Scientist: An exposed phenylalanine sits on a loop beside the strands of our target, a DUF5626 domain-containing protein from Lactobacillales.

The target sequence is: MKKLVINFFVLGGGFFLNGHDTLASETKVNYDLNNHQLLETFTLEEQGEKVTITILDNSLFSRMPDKTYTVSKSKNNAWTISYKVNVKKNKITAAHSGQFTEIQGSFSNTSVKRHSDSLAIGKGSWKYRSATNVVQAKTTVSNNQLVIQ

The starting 68-residue minibinder is: NEEKDEEKFDSYRSEFEKLMDEYEENKEDDEKSEEILEKMDDLATKLLAIAMLSKKFFEKFIELMKKL

Modelled complex:
Amino acid sequence: MKKLVINFFVLGGGFFLNGHDTLASETKVNYDLNNHQLLETFTLEEQGEKVTITILDNSLFSRMPDKTYTVSKSKNNAWTISYKVNVKKNKITAAHSGQFTEIQGSFSNTSVKRHSDSLAIGKGSWKYRSATNVVQAKTTVSNNQLVIQ
Amino acid sequence: NEEKDEEKFDSYRSEFEKLMDEYEENKEDDEKSEEILEKMDDLATKLLAIAMLSKKFFEKFIELMKKL
């Protein structure tokens, strides 16, 4: 097995000074397809809520020429959307193996789909208390990067 | 459902570790090792989905990945 190197990044974090802090919001992550760690995790804020995005390079578990990545997006204390994308020559060739997990509420109408060479979306309807919202993890390929939001 | 998530995580982790041993035993057999890698891939994805739920599970996932 190849050596595991783990890298943790914090994007869009808060600034902590005396008194109340204003938190910077960032809703996307850039992941270099040619130079990255096996597992990278990013903490962001989305509408004042903590969001964690993790990318696992699954190519360690494959001898196929396509690179495989697991993209996971989690809203704090709420839900996680996870799925795989296959990438070859900076193109998404498949999106599959979706998993939708709830800490609270429930998912319905879930899907994972490759929409184009540059776009894959995992999405679902998340119902919590009296509200239902469509939530998603979107993966795009641009400039030798996966962009997740 | 933390108890249910923990049972799933522990079950997947146990199978993943078993497959790590099987991989080492069969890594020279292209067909068998490919089948083992596919199973490990599926389990790693499931483990990661649970790991995203809490710091506790994420730390356990990191420790497992370090064994690779």

How do they meet?

Colleague: All structures and binding effects here are computed, not measured. Binder helices 1 and 2 surround that phenylalanine, target F61, while helices 2 and 3 cover the strands. The binder also has its own F61, in helix 3.

Scientist: I'd welcome your opinion on whether E34V+F58W pushes affinity up or down.

Colleague: Down, in the prediction. In helix 2, position 34 still only grazes target R63. In helix 3, W58 keeps target T41 but trades F8 for L39 and T54, while binder F61 loses target L39. The larger ring may displace its neighbour, though neither mutation is tested alone.

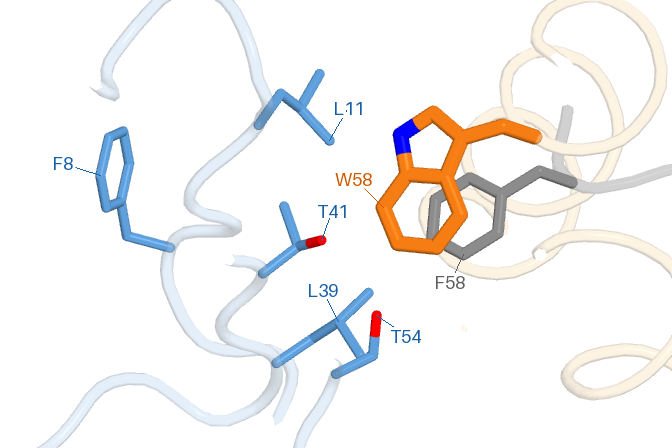
F58W is shown with the old side chain gray, the new one orange, and target residues including F8, L39, T41 and T54 blue. These views use one predicted model apiece and draw its polar contacts as dashes; only those that persist from model to model count as bonds in the text.

Scientist: If the K46L+F61D mutant were made, would it lose grip?

Colleague: Yes, its predicted grip loosens greatly. Binder K46 originally rests against target Q99, and binder F61 against target L39. The mutant has no reliable placement, but putting a charge beside that leucine is plausibly costly.

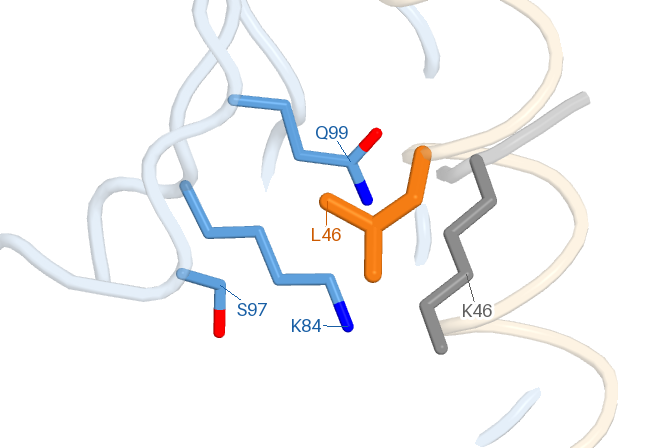
K46L is overlaid on the earlier pose, with target K84, S97 and Q99.

Scientist: Up, down, or flat: how does K27E+D30E+D41S+I62M affect binding?

Colleague: Far down, as modelled. The mutations alter D30's salt bridge partner geometry with target R63, remove the charge D41 offers target K84, and replace I62 beside target I6. The new contacts are uncertain, so I cannot single out a cause.

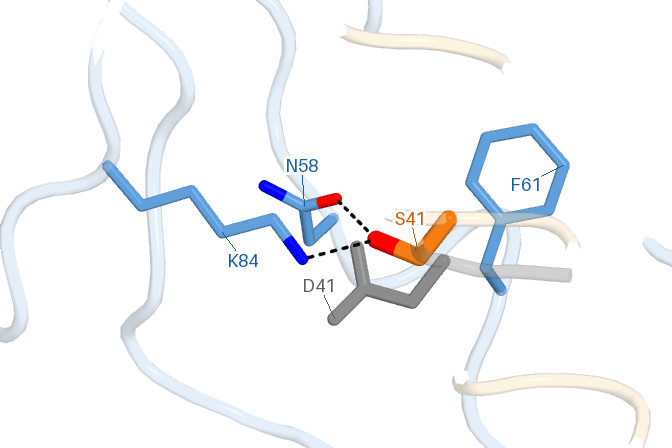
D41S is shown with target N58, F61 and K84.

Scientist: Does F16S+L48F reduce affinity?

Colleague: Yes, predicted affinity drops sharply. Binder F16 lies against target F61, and L48 against target T54, L56 and T70. No dependable pose emerges; serine may uncover the target's ring, while phenylalanine may crowd the strands.

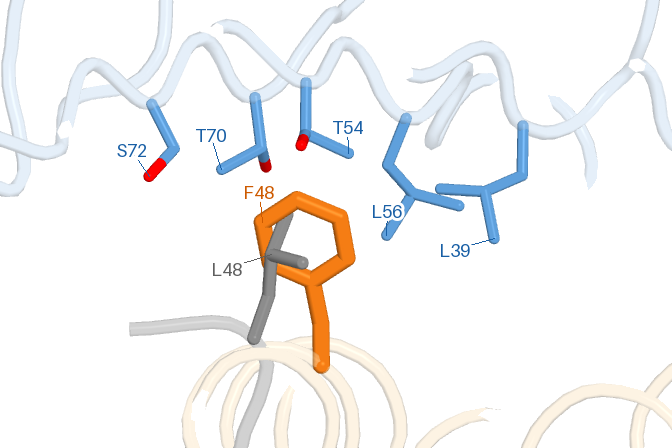
L48F is shown with target T54, L56 and T70.

Scientist: Does D41H+F61L lose affinity?

Colleague: Yes, a large loss is predicted, with no clear pose. Histidine cannot replace D41's negative charge opposite target K84, and leucine offers target L39 less surface than binder F61 does. Either could matter.

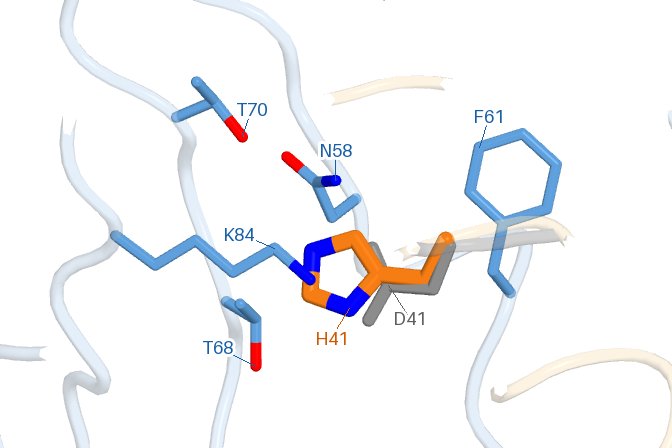
D41H is overlaid on the earlier pose, with target N58, F61 and K84.

Scientist: Would you say D5A+E34D+A49S+I62V pushes affinity up or down?

Colleague: Up, by the prediction, so this becomes the working design. In helix 2, D34 turns a glancing contact with target R63 into a salt bridge. Where alanine hardly reached, S49 hydrogen-bonds to target T101 and, through its backbone, T80. Binder L53 gains target W79 and a backbone bond with N77. A5 only brushes target I103, and V62 loses the packing against target I6. The new polar bonds may explain the gain, but the mutations share the credit.

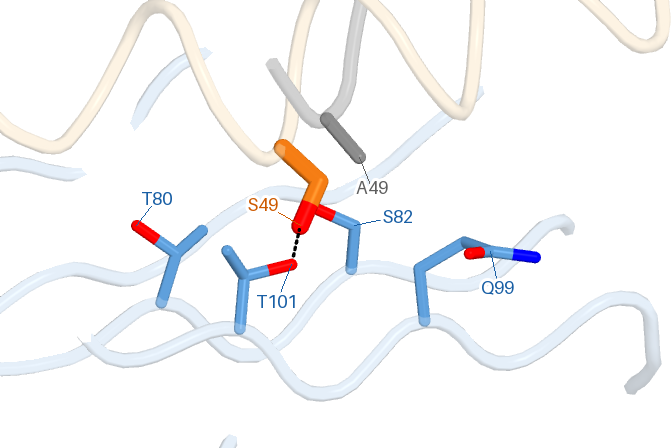
A49S is shown with target T80, S82, Q99 and T101.

Scientist: Would adding D34E+T45Y+V62S+M65K loosen that design's grip?

Colleague: Yes, its expected grip weakens severely, and its position is unresolved. Binder T45 hydrogen-bonds to target T70, where tyrosine may be too bulky. The mutant also alters D34, which pairs with target R63, and makes helix 3 more polar.

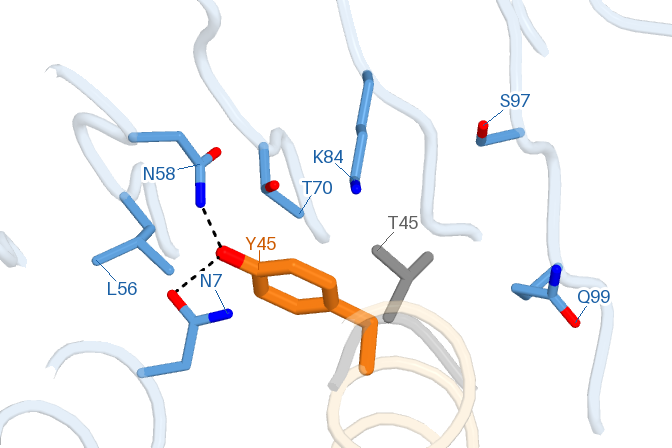
T45Y is shown with target N58, T70 and K84.

Scientist: Up, down, or flat for F58V+V62F?

Colleague: Steeply down, in the model. V58 loses the contact with target T41, while the previously peripheral position 62 now reaches target I6, L39 and T41. Apparently a ring one helical turn along cannot substitute for F58.

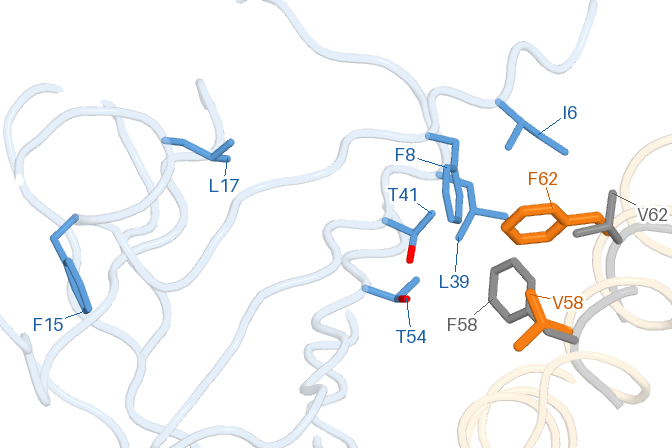
F58V+V62F is shown with target I6, F8, L39 and T41.

Scientist: Does L37V+F58H reduce affinity?

Colleague: Yes, computed affinity falls greatly. Binder L37 touches target F61, and F58 touches target T41. Without a trustworthy mutant pose, I can only infer that a shorter side chain and a more polar ring weaken those patches.

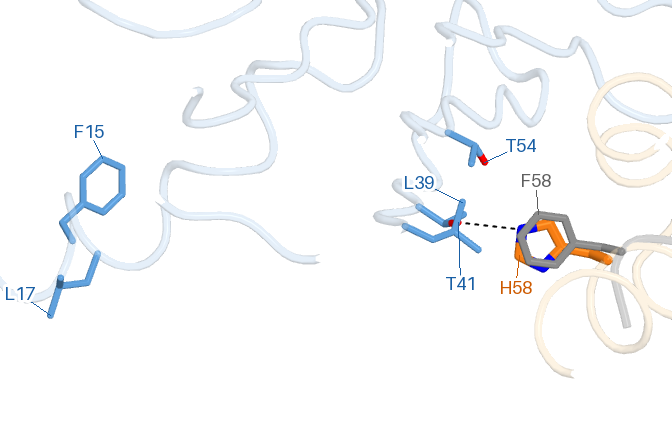
F58H is shown with target L39, T41 and T54.

Scientist: Does A5N+R13A+D41S+S49A lose affinity?

Colleague: Yes, a loss is predicted. A49 gives up the hydrogen bond to target T101, and S41 replaces the salt bridge to target K84 with a hydrogen bond. Binder L53 loses its bond to target N77. N5 gains one to target E102's backbone, apparently without compensating, and position 13 stays off the interface.

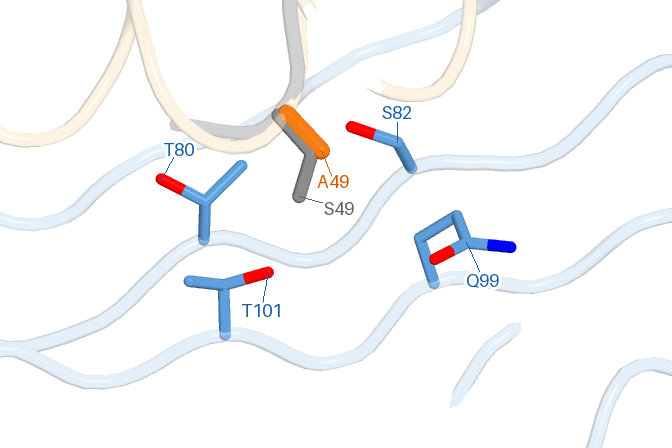
S49A is shown with target T80, S82, Q99 and T101.

Scientist: Which way do you think D29E+F61K+M65Q+K66F pushes affinity?

Colleague: Far down, according to the prediction, with no settled pose. Of these binder positions, only F61 has a firm contact in the working design, against target L39. A charge at that hydrophobic spot is again a suspect.

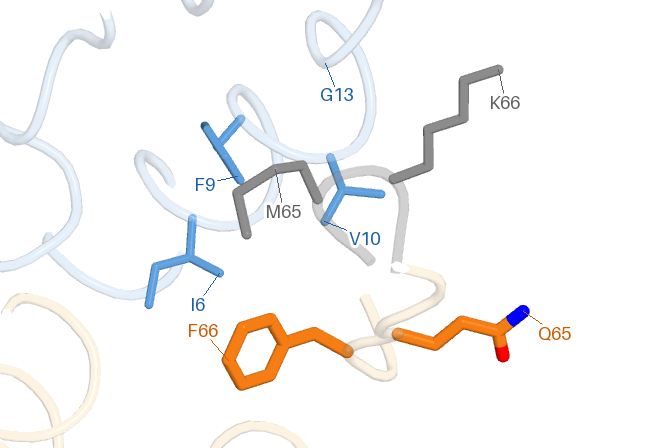
M65Q+K66F is overlaid on the earlier pose, with target I6, F9 and V10.

Scientist: Would a D34E+D41S+S49A+E63K mutant lose grip?

Colleague: No, its modelled grip stays about the same, and the working design stands. E34 and S41 lose the salt bridges to target R63 and K84, though S41 hydrogen-bonds to the latter. A49 loses its hydrogen bonds, and K63 makes no lasting contact. The contacts don't explain this tolerance.

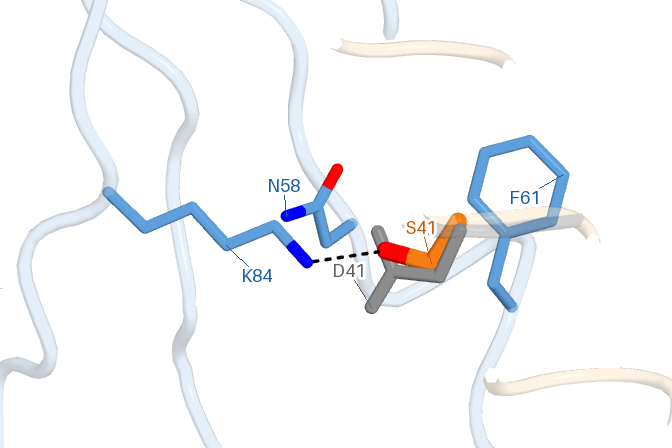
D41S is shown with target N58, F61 and K84.

Scientist: Is binding up, down, or flat with M40Y+K67V?

Colleague: Down by a wide predicted margin. Binder position 40 touches target F61 before and after, while 67 stays clear. Tyrosine might fit less well than flexible methionine, but the contacts show no cause.

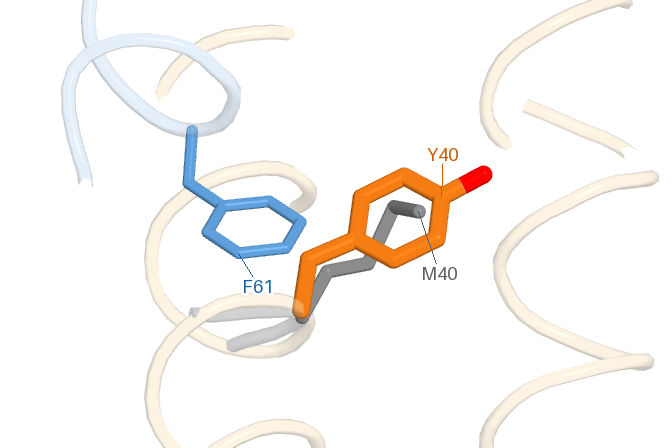
M40Y is shown with target F61.

Scientist: Does T45D+S49A reduce affinity?

Colleague: Yes, a large reduction is expected. D45 keeps the hydrogen bond to target T70 and adds N58 and a K84 salt bridge. However, A49 loses its bonds to target T80 and T101, and binder K46, M52 and L53 also shed contacts. Since the mutant that held level also carries S49A, I suspect aspartate, which is costly to strip of water.

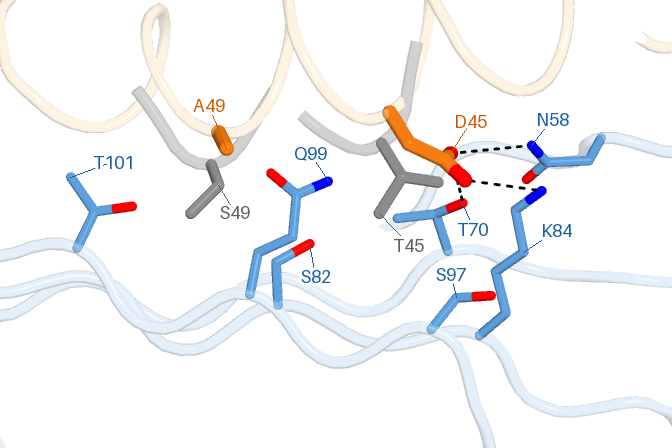
T45D+S49A is shown with target N58, T70, K84 and T101.

Scientist: Does K27D+D30Q lose affinity?

Colleague: No, predicted affinity is roughly preserved, though the mutations aren't kept. Binder loop position 27 remains marginal, and Q30 loses the salt bridge to target R63. That bridge seems dispensable, perhaps because D34 also pairs with the arginine.

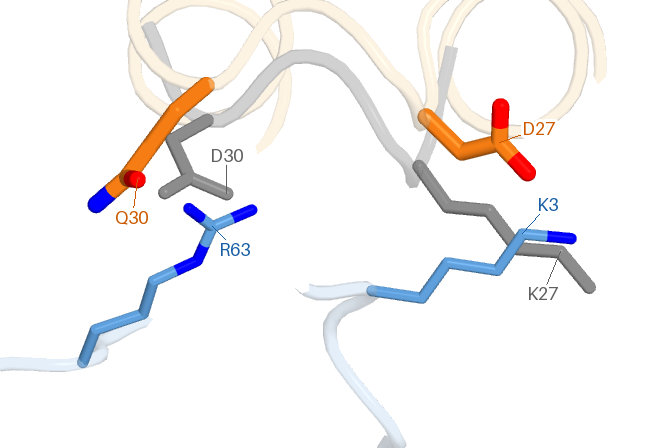
K27D+D30Q is shown with target K3 and R63.

Scientist: What is your view of A5F+A44L: affinity up or down?

Colleague: Down, as computed. F5 now reaches target T101 and E102, and L44 adds target L56 to its F61 contact. But binder K46 loses target Q99, and L53 its bond to target N77. The added bulk may shift helix 2.

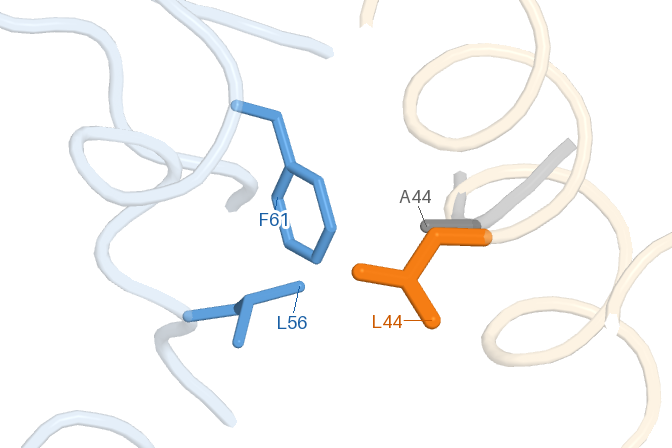
A44L is shown with target L56 and F61.

Scientist: If S49G+V62M were made, would its grip loosen?

Colleague: Yes, greatly, in the prediction. G49 keeps the backbone bond to target T80 but loses T101, while M62 gains packing against target I6. Glycine may destabilize helix 2, although its effect isn't separated from methionine's.

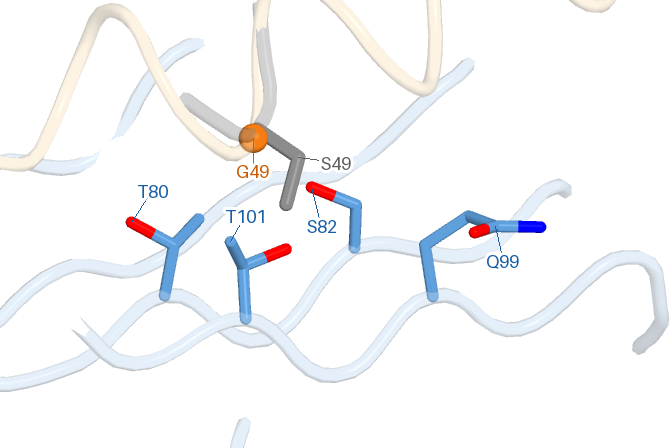
S49G is shown with target T80, S82, Q99 and T101.

Scientist: Up, down, or flat: what does N1Y+L37Q+F58N+L68F do?

Colleague: Predicted binding goes far down, leaving no credible pose. In the working design, N1 shares a backbone bond with target I103, L37 and L68 touch target F61, and F58 meets target T41. Polar amides at 37 and 58 probably suit this packing poorly.

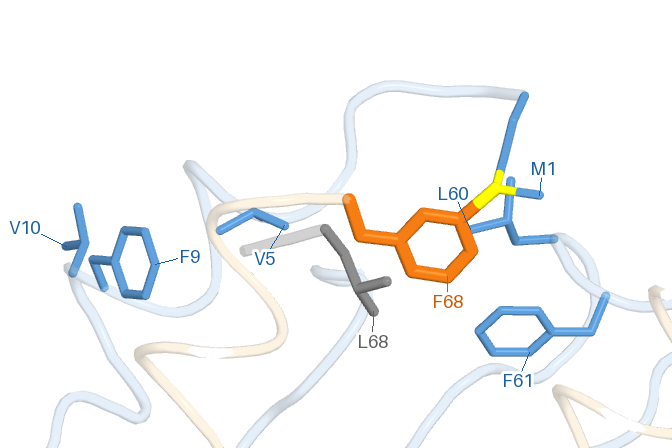
L68F is shown with target M1, L60 and F61.

Scientist: Does D41S+L68A reduce affinity?

Colleague: No, it raises predicted affinity and becomes the working design. S41 keeps the contacts with target N58 and F61, and swaps the K84 salt bridge for a hydrogen bond. Terminal A68 leaves target F61 and only skims M1, while binder L53 loses target N77 and T101. These contacts don't explain the gain, and earlier mutants containing D41S hold level or fare worse, so serine alone cannot be credited.

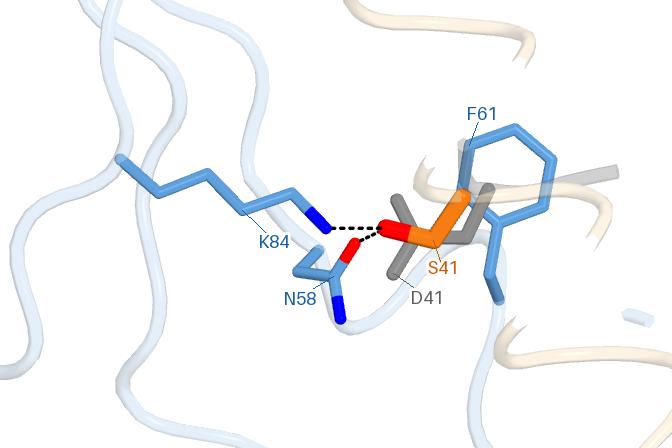
D41S is shown with target N58, F61 and K84.

Scientist: Which design is best overall?

Colleague: That one, carrying D5A+E34D+D41S+A49S+I62V+L68A, and it is predicted to bind far better than the start.

Its sequence is: NEEKAEEKFDSYRSEFEKLMDEYEENKEDDEKSDEILEKMSDLATKLLSIAMLSKKFFEKFVELMKKA

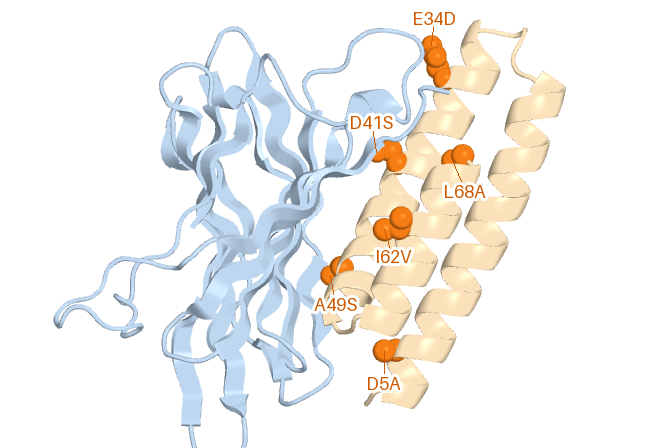
The final complex shows the target pale blue, the binder pale orange, and side chains that differ from the start as orange spheres.

Scientist: So what does this target want from a binder?

Colleague: The predictions favor a hydrophobic cradle for target F61, built from binder F16, L37, M40 and a small A44. Binder L48, M52 and L53 cover the strands, and phenylalanines at binder 58 and 61 meet target F8, T41 and L39.

Along helix 2, they favor compact polar side chains: S41 for target N58 and K84, T45 for target T70, and S49 for target T80 and T101. Acids at 30 or 34 face target R63, and D42 pairs with target K84.

They disfavor polar or charged replacements at binder 37, 58 and 61, extra bulk at 40, 44, 45 and 48, aspartate at 45 and glycine at 49. These are inferences from combined mutations, and added contacts or salt bridges alone do not ensure better predicted binding.